# An antibody Fv against a Xanthomonas citri kinase domain protein

The binder covers a surface of this Xanthomonas citri protein kinase domain-containing protein made of a glutamine-rich helix, the loop after it, and neighbouring strands bearing several aromatic side chains. All structures here are computed, and every gain, loss or tie is likewise an estimate rather than a measurement.

Target sequence: MMSAQLNLDLVAEQLCQQCGFEFKGLLGKGAFKSAYLSVHKSYPFALKIAAIAGDANRLVREADALKECSHASVAKLLQAFSYAHGTHHLWVVYEEYLGGGTLEARLKLGALPPAVVRALGVRLAEVLEHLESKRLVHRDIKPANIMFRDDRDPHPEVSPHFFLRDQALGG

Starting Fv: VH: EVQLVESGGGLVQPGGSLRLSCAASGYNSNSLTTNWVRQAPGKGLEWVGWINAILGASTYAADFKRRFTFSLDTSKSTAYLQMNSLRAEDTAVYYCAKLIIEGGSFIINNEVWGQGTLVTVSS VL: DIQLTQSPSSLSASVGDRVTITCSASQDIKSYLNWYQQKPGKAPKVLIYFAENLASGVPSRFSGSGSGTDFTLTISSLQPEDFATYYCQQKYDSPYTFGQGTKVEIK

A model of the two together, with the target as the first chain:
């Protein structure tokens, strides 16, 4: 029973080892997806793994398009690929680690200052304009997909480093 | 099936330089990592170092750090090993080993090895 | 650097024999150990990764076990194509060192 279940923690550690990255542990876990912290020479990455059922070729094309996105408010995609582990097919993404958490997590702590909301709106509009110029569409804009680079003192009204998480992008 | 082809080996005098190439078949194949491993005549395997494509980051075994440089040309699915200040003890068969992404798919432990290229350092 | 010591350095065996090769690490390397087979004039081929996982296409007569500092490669019933040199490699910490090799010869 348990031996037939996919162990994403072990898969993540093994991928880190094969890439020469230090495995630091779980950042977040769902039923069929998980995110992990990886480090190389003190530089942190997010390693995200999700089970897939279907056409990995579309995901590859979308990842290739994202690698060519160079916008300050889009998290940098480092590498993405499908991965066969036993009978499971996985989608693997290495991306820039954003240590400030998600907008969803911050909203659980209370409402944001109006200046931060305005800055978020401006940056989000800029990101959407950039994606449109690349013929890309974000299919899942929500607080869980908006991330901050660091734990921002809410006093500074503009963060140039909040980022749109890209797992729902496509063309 | 992905195959690796090393080239660039040959005879060189001490102090000389050579650049080895490691090309993956299917020219659009990408790699996650490229390891370089050498084997002196009649000896065991020695890890030289590796480069990963995720960051373009390289790590070298200490003996090679100042003389050897890895690089990638992802447009050609080719890794390079630049060897400088060669010494007689660098005489070996040099292998590359890659973790390959082919058509966007990676199979864990799909570490593919080339057949090696001989470097002979002799006066 | 992490040293790997293989035992024995060589052995002679007959077809059908059970063969056991050990690899001892100078420090705890968890399960971060691979086993390779190399035939004369050929490149190495991975047999076992992550201490005990059989690589794709490798016959089930090969198995790996161990963790920490002591690891074992077992060939349950030696076949004519298994006469080769076997290496362990640790992938726990750079440099990713190899053992000195174990030559398996026909008796």
């Amino acid at each position: 029973m348990m031996s037939a279940q996919l162990n994403l923690d072990l898969v993540a550690e093994q991928l880190c080892q094969q890439c020469g990255f230090e495995f630091k542990g779980l950042l977040g876990k769902g039923a069929f997806k998980s995110a992990y912290l990886s480090v190389h020479k003190s530089y942190p990455f997010a390693l995200k793994i999700a089970a897939i059922a279907g056409d990995a070729n579309r995901l590859v094309r979308e990842a290739d398009a994202l690698k060519e996105c160079s916008h300050a408010s889009v998290a940098k995609l480092l590498q993405a690929f499908s991965y066969a582990h036993g009978t499971h097919h996985l989608w693997v993404v290495y991306e820039e680690y954003l240590g400030g958490g998600t907008l969803e997590a911050r909203l659980k702590l209370g409402a944001l200052p109006p200046a931060v909301v305005r800055a978020l709106g401006v940056r989000l509009a800029e990101v959407l304009e950039h994606l449109e110029s690349k013929r890309l569409v974000h299919r899942d804009i929500k607080p869980a997909n908006i991330m901050f680079r660091d734990d921002r003192d809410p006093h500074p009204e503009v963060s140039p480093h909040f980022f749109l998480r890209d797992q729902a992008l496509g063309g | 099936e992905v195959q690796l082809v090393e080239s660039g080996g040959g005879l060189v005098q001490p102090g000389g330089s050579l650049r080895l190439s490691c090309a993956a078949s299917g020219y659009n194949s990408n790699s996650l990592t490229t390891n370089w491993v050498r084997q002196a005549p009649g000896k065991g395997l020695e890890w030289v170092g590796w480069i990963n494509a995720i960051l373009g980051a390289s790590t070298y075994a200490a003996d090679f750090k100042r003389r050897f440089t890895f690089s990638l040309d992802t447009s050609k699915s080719t890794a390079y090993l630049q060897m400088n200040s060669l010494r007689a003890e660098d005489t070996a068969v040099y292998y590359c080993a890659k973790l390959i992404i082919e058509g966007g798919s990676f199979i864990i432990n799909n570490e593919v090895w080339g057949q090696g290229t001989l470097v002979t350092v002799s006066s | 650097d992490i040293q790997l010591t293989q035992s024995p350095s060589s052995l002679s065996a007959s077809v059908g024999d059970r063969v056991t090769i050990t690899c001892s690490a100078s420090q705890d390397i968890k399960s971060y150990l691979n086993w390779y087979q190399q035939k004369p004039g050929k490149a190495p081929k991975v047999l076992i990764y992550f201490a005990e996982n059989l690589a794709s296409g490798v016959p089930s007569r090969f198995s790996g076990s161990g963790s920490g500092t002591d690891f074992t490669l077992t060939i349950s019933s030696l076949q004519p194509e298994d006469f080769a040199t076997y290496y362990c490699q640790q992938k726990y910490d750079s440099p990713y060192t190899f053992g000195q090799g174990t030559k398996v010869e026909i008796k």

Binder residues carry H: (heavy chain) or L: (light chain), and unprefixed residues belong to the target. Numbering runs sequentially along each chain. Each candidate is built on, and compared with, the best design so far, called the incumbent.

## CDR-H2 around His40 and Phe21

The first candidate carries H:Ala57Ser, at a CDR-H2 alanine that only grazes His40. Predicted binding is essentially unchanged. The new hydroxyl hydrogen-bonds to His40, but in CDR-H3, H:Ser105 and H:Phe106 lose hydrogen bonds to Ser82, which may offset the gain. The starting design remains the incumbent.

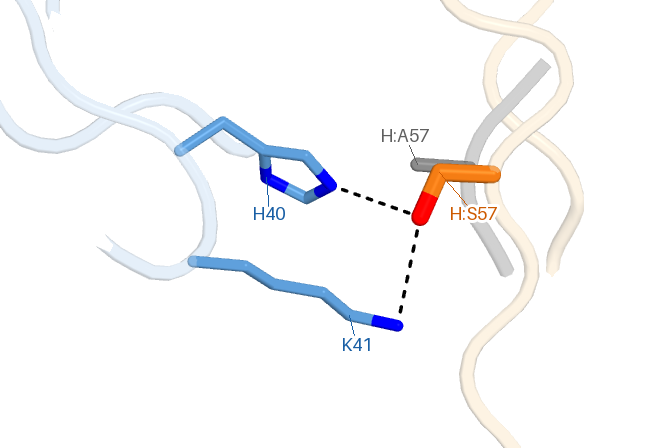
H:Ala57Ser near His40 and Lys41, with the old side chain gray, the new one orange and target residues blue. The close-ups each come from a single predicted structure, whose polar contacts are dashed; the text goes by what most predictions agree on, which may be fewer bonds.

Next come H:Leu55Phe, H:Gly104Asp and L:Tyr92His together. H:Leu55 lies against Phe21, His40, Tyr43 and Phe45, the H:Gly104 backbone hydrogen-bonds to Ser82, and L:Tyr92 has no consistent contact. This candidate is predicted to bind worse and is dropped. Its placement is too uncertain to read contacts from. Replacing glycine could strain the CDR-H3 turn, but no single mutation can be blamed.

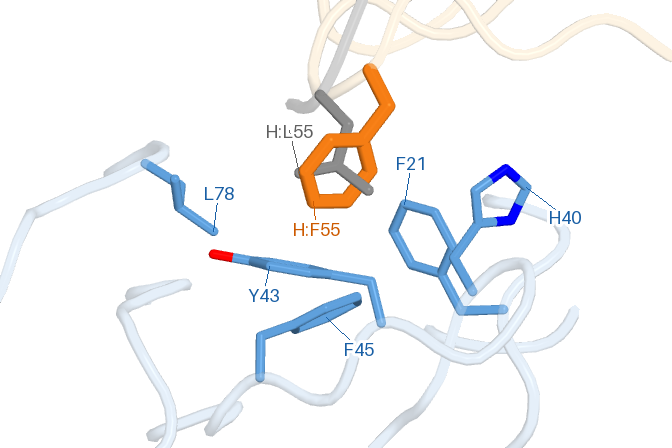
H:Leu55Phe with Phe21, His40, Tyr43, Phe45 and Leu78.

Another candidate pairs H:Leu55His, in that same aromatic patch, with H:Ile108Asn, where the CDR-H3 isoleucine rests on Gln18 and Tyr83. Predicted binding is reduced, and the incumbent stays. No reliable pose emerges. Both mutations put polar groups where hydrocarbon meets the target, so either might bring an unpaid cost of shedding water.

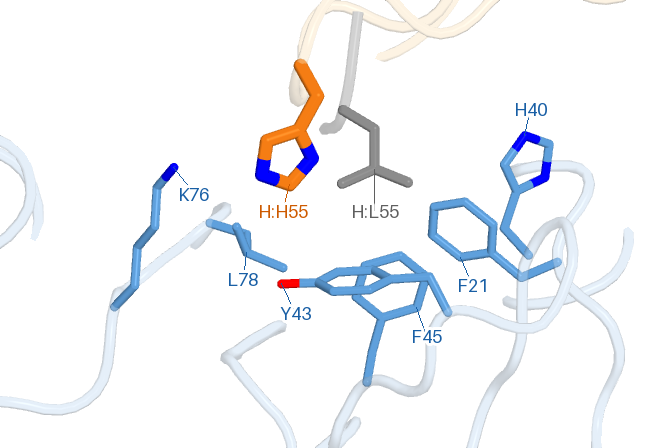
H:Leu55His overlaid on the incumbent's pose, near Phe21, His40, Tyr43 and Phe45.

## CDR-H3 along Ser82 and Tyr83, and the aromatic patch

H:Thr33Phe, H:Ile107Gly and H:Ile108Val arrive as a set. H:Thr33 contacts Cys19, H:Ile107 brushes Tyr83, and H:Ile108 meets Gln18 and Tyr83. The combination is predicted to weaken binding and is set aside. Without a trustworthy pose, crowding at Cys19 and a looser, less well packed CDR-H3 are only possibilities.

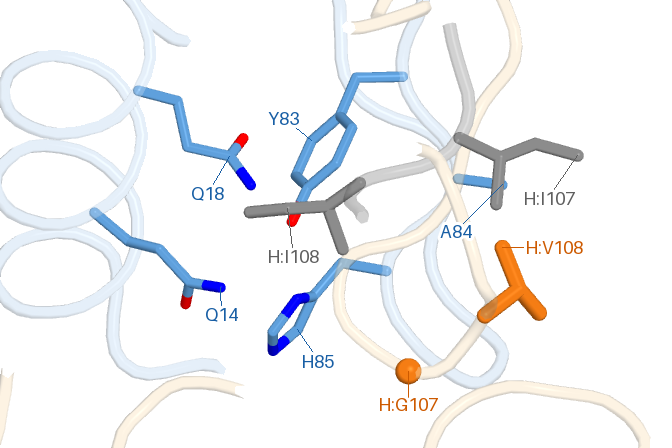
H:Ile108Val and H:Ile107Gly overlaid on the incumbent's pose, near Gln18, Tyr83 and Ala84.

H:Ile108Pro alone changes the residue touching Gln18 and Tyr83. This candidate is predicted to bind far better and becomes the incumbent. Proline keeps the Tyr83 contact, while Gln18 now meets H:Trp50 and L:Phe50 instead. Some packing on Cys19, Glu13 and Gln17 is lost. Because proline restricts its own backbone, it plausibly holds CDR-H3 in a shape that fits, while its ring offers a nonpolar face to the tyrosine.

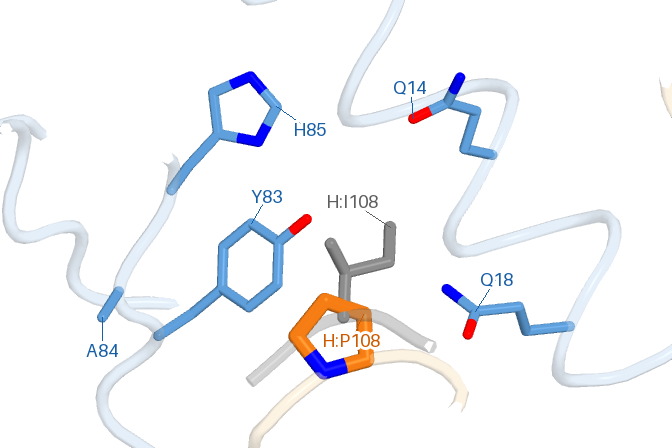
H:Ile108Pro with Gln14, Gln18, Tyr83 and Ala84.

Back in CDR-H2, H:Leu55Arg replaces a leucine now nestled against Phe21, His40 and Phe45. Predicted binding is greatly reduced, so the leucine stays. The model cannot place this variant with confidence, but a long, charged side chain is probably costly to bury among these rings.

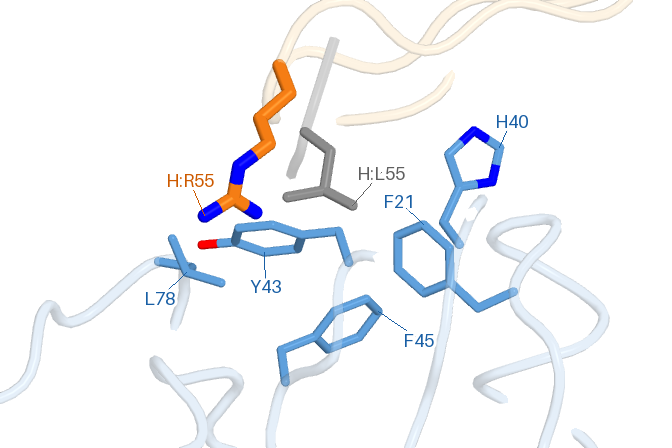
H:Leu55Arg overlaid on the incumbent's pose, near Phe21, His40 and Phe45.

H:Pro108Thr exchanges the proline on Tyr83 for a small, branched, polar residue. The candidate is predicted to bind much worse, and proline is retained. No dependable pose is available. Threonine lacks the ring's backbone constraint, as do isoleucine, valine and asparagine, which fits the idea that loop shape matters here.

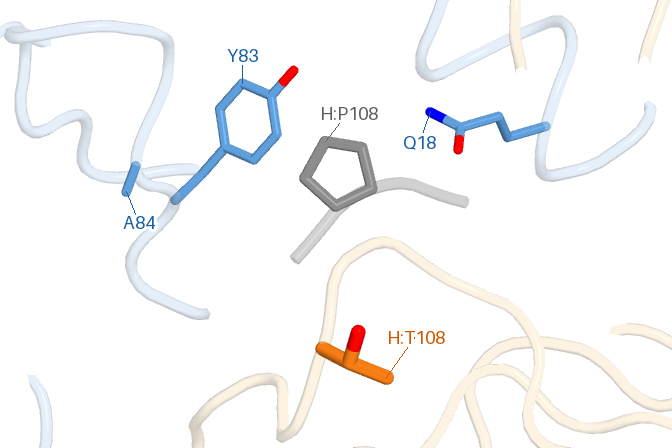
H:Pro108Thr overlaid on the incumbent's pose, near Gln18, Tyr83 and Ala84.

At the CDR-H3 tip, H:Ser105Arg replaces a serine that hydrogen-bonds to Ser82. Predicted binding is about the same, and the incumbent holds. Arginine makes only glancing contact with Ser82. The serine's bond therefore seems dispensable, perhaps because the neighbouring backbone already secures the loop to that strand.

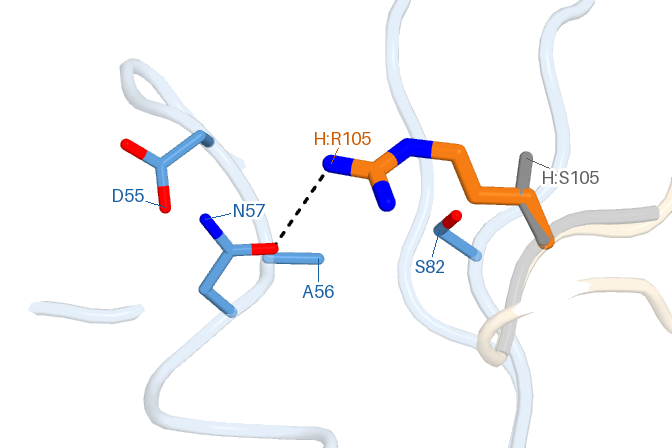
H:Ser105Arg with Asp55, Ala56, Asn57 and Ser82.

## The central contacts, from Gln17 to Phe81

The next candidate combines H:Leu55Phe, H:Phe106Leu and L:Tyr96Arg. H:Leu55 touches Phe21, His40 and Phe45. H:Phe106 lies on Leu15, Phe81 and Tyr83 and pairs its backbone with Ser82, while L:Tyr96 makes no lasting contact. Predicted binding is improved, making this the new incumbent.

H:Phe55 extends its reach to Tyr43 and Leu78. H:Leu106 gives up Leu15 but keeps the rest, and L:Arg96 hydrogen-bonds to the Gln17 backbone, as L:Lys91 stops doing so. The H:Ser58 backbone also gains a bond to Lys41. Arginine is a good donor for exposed carbonyls near a helix end, though this candidate alone cannot apportion the credit.

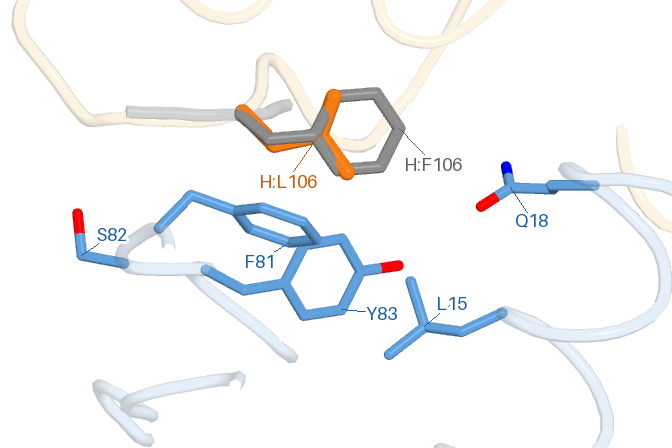
H:Phe106Leu with Leu15, Phe81, Ser82 and Tyr83.

H:Asn52Asp alters a CDR-H2 residue that hydrogen-bonds to the Cys19 backbone and leans on Phe21. The mutation is predicted to weaken binding and is not kept. Aspartate bonds to His40 instead, both original contacts disappear, and H:Trp50 shifts from Gln18 toward His40. The likely reason is that asparagine's amide can donate a hydrogen bond to a backbone carbonyl, which a carboxylate cannot.

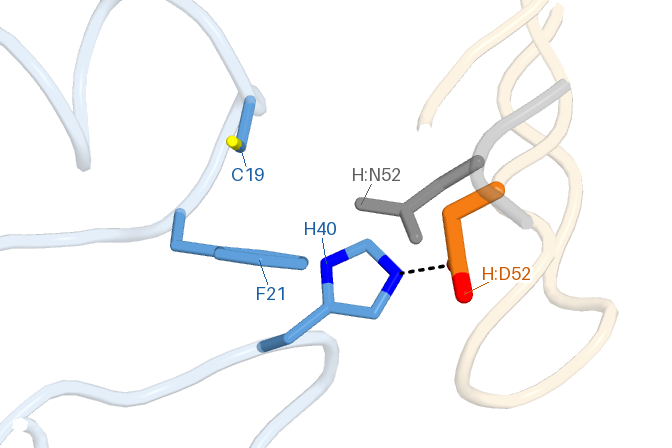
H:Asn52Asp with Cys19, Phe21 and His40.

H:Phe55Leu reverts the ring that spans Phe21, His40, Tyr43, Phe45 and Leu78. Predicted binding is effectively unchanged, and phenylalanine stays in the incumbent. Leucine still covers Phe21, His40 and Phe45, so either hydrophobic residue seems sufficient. The earlier gain thus probably comes from H:Phe106Leu, L:Tyr96Arg or both.

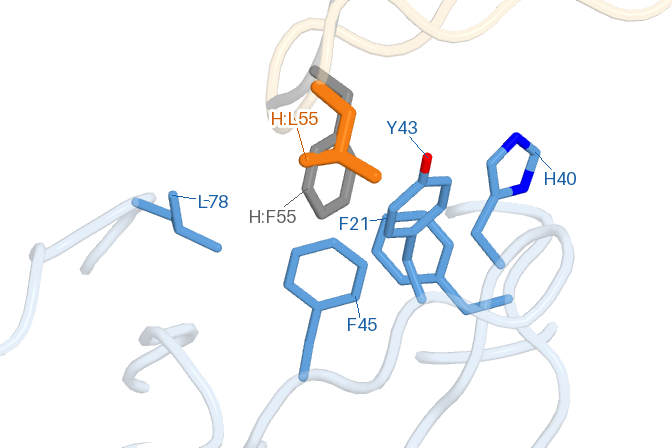
H:Phe55Leu with Phe21, His40, Tyr43, Phe45 and Leu78.

H:Leu32Asp, H:Leu99Val and H:Leu106Ile change three leucines at once. H:Leu32 covers Cys19 and Phe81, H:Leu99 meets Gln18, and H:Leu106 contacts Phe81 and Tyr83 while pairing with the Ser82 backbone. This candidate is predicted to bind far worse and is discarded. Its pose is unresolved. A charge against Cys19 and Phe81 is a reasonable suspect, but the two beta-branched replacements could also spoil the fit.

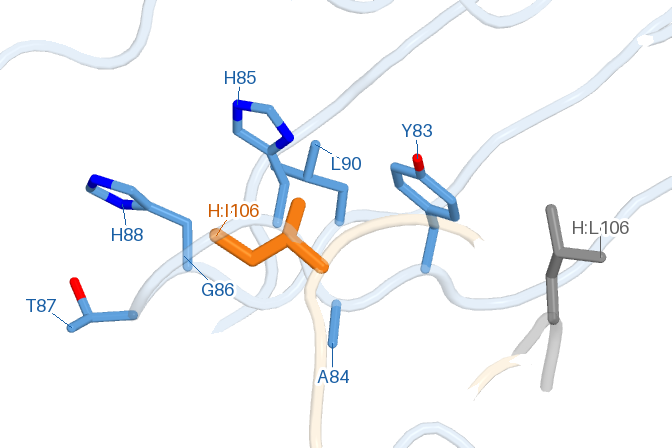
H:Leu106Ile overlaid on the incumbent's pose, near Tyr83, Ala84 and His85.

With H:Ile54Tyr, the mutation falls on a CDR-H2 side chain seated among Phe21, Leu78, Gln79 and Tyr94. Predicted binding drops sharply, so isoleucine stays. Tyrosine retains only Leu78, and new contacts by nearby binder residues with Gln79, His40 and Lys41 do not compensate. The long, flat ring apparently cannot fit the space that compact isoleucine fills.

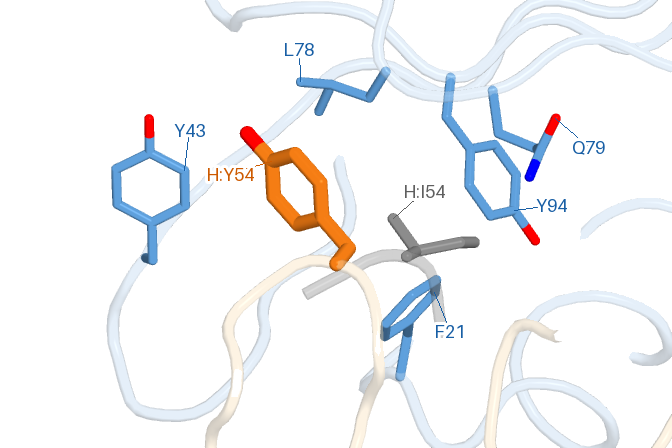
H:Ile54Tyr with Phe21, Leu78, Gln79 and Tyr94.

## The rims at Gln14 and Lys41

H:Ala57Ser returns, now alongside L:Ser31Tyr. Here H:Ala57 rests against His40, and L:Ser31 in CDR-L1 has no regular partner. The pair is predicted to strengthen binding, and this candidate takes over as incumbent.

H:Ser57 adds a hydrogen bond to His40, L:Tyr31 takes over the Gln14 contact from L:Tyr32, and the backbones of L:Lys91 and L:Tyr92 bond to Gln17. A tyrosine may reach the helix where serine is too short. Since H:Ala57Ser alone is neutral in the starting design, the tyrosine is the likelier contributor, but the backgrounds differ and it is never tested alone.

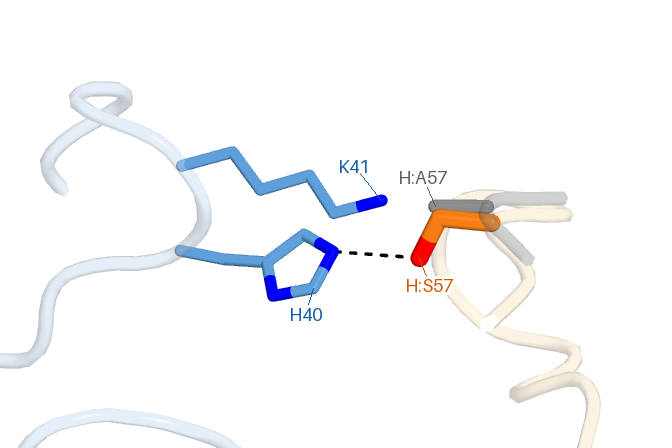
H:Ala57Ser with His40 and Lys41.

H:Ser58Ala is paired with H:Asn110Ser. The H:Ser58 backbone hydrogen-bonds to Lys41, whereas H:Asn110 has no stable target contact. Predicted binding stays level, and neither mutation is adopted. H:Ala58 only skims Lys41, but H:Ser57 picks up a bond to it, possibly replacing the lost one. H:Ser110 also makes no sustained contact.

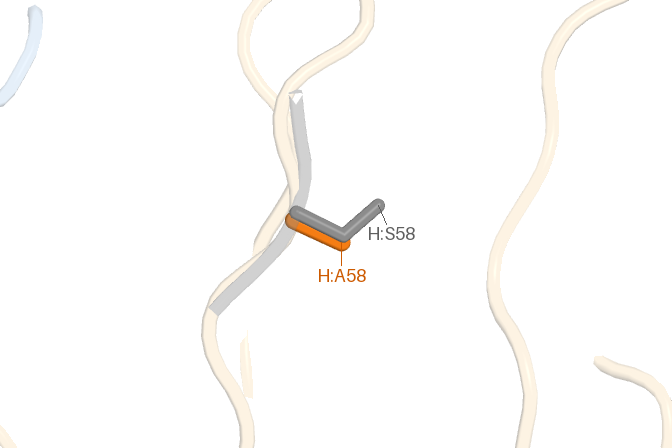
Close-up of H:Ser58Ala, with no target residue near enough to be drawn.

## The whole interface

The best design carries H:Leu55Phe, H:Ala57Ser, H:Phe106Leu, H:Ile108Pro, L:Ser31Tyr and L:Tyr96Arg. It is predicted to bind far better than the starting Fv, with moderate confidence in the modelled interface.

Final Fv: VH: EVQLVESGGGLVQPGGSLRLSCAASGYNSNSLTTNWVRQAPGKGLEWVGWINAIFGSSTYAADFKRRFTFSLDTSKSTAYLQMNSLRAEDTAVYYCAKLIIEGGSLIPNNEVWGQGTLVTVSS VL: DIQLTQSPSSLSASVGDRVTITCSASQDIKYYLNWYQQKPGKAPKVLIYFAENLASGVPSRFSGSGSGTDFTLTISSLQPEDFATYYCQQKYDSPRTFGQGTKVEIK

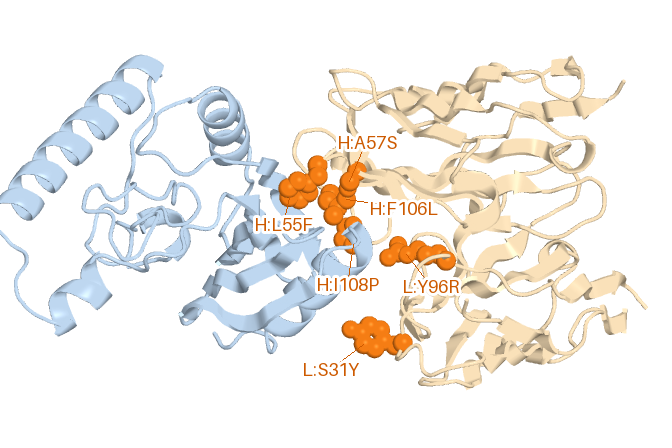
The whole final complex, with the target pale blue, the binder pale orange and side chains that differ from the start as orange spheres.

On the strands, the predictions favor nonpolar side chains of the right shape. The clearest preference is H:Pro108 against Tyr83 and Ala84. Compact H:Ile54 suits the space by Phe21, Gln79 and Tyr94, and either leucine or phenylalanine serves at H:55. H:Leu32, H:Ile101 and H:Leu106 cover Phe81, while the backbones of H:Gly104 and H:Leu106 pair with Ser82.

Along the helix, the favored design combines hydrogen bonds with aromatic cover. H:Asn52 bonds to the Cys19 backbone, L:Arg96 to the Gln17 backbone, and H:Trp50, L:Tyr31, L:Tyr32 and L:Phe50 lie over the glutamines. Support for L:Arg96, L:Tyr31 and H:Leu106 comes only from combinations. H:105, H:58 and H:110 appear to tolerate the substitutions tried.

The predictions argue against arginine at H:55, tyrosine at H:54, aspartate at H:52 and giving up the proline at H:108. Less certainly, since they are tested only with other mutations, they also disfavor aspartate at H:32 or H:104 and histidine at H:55.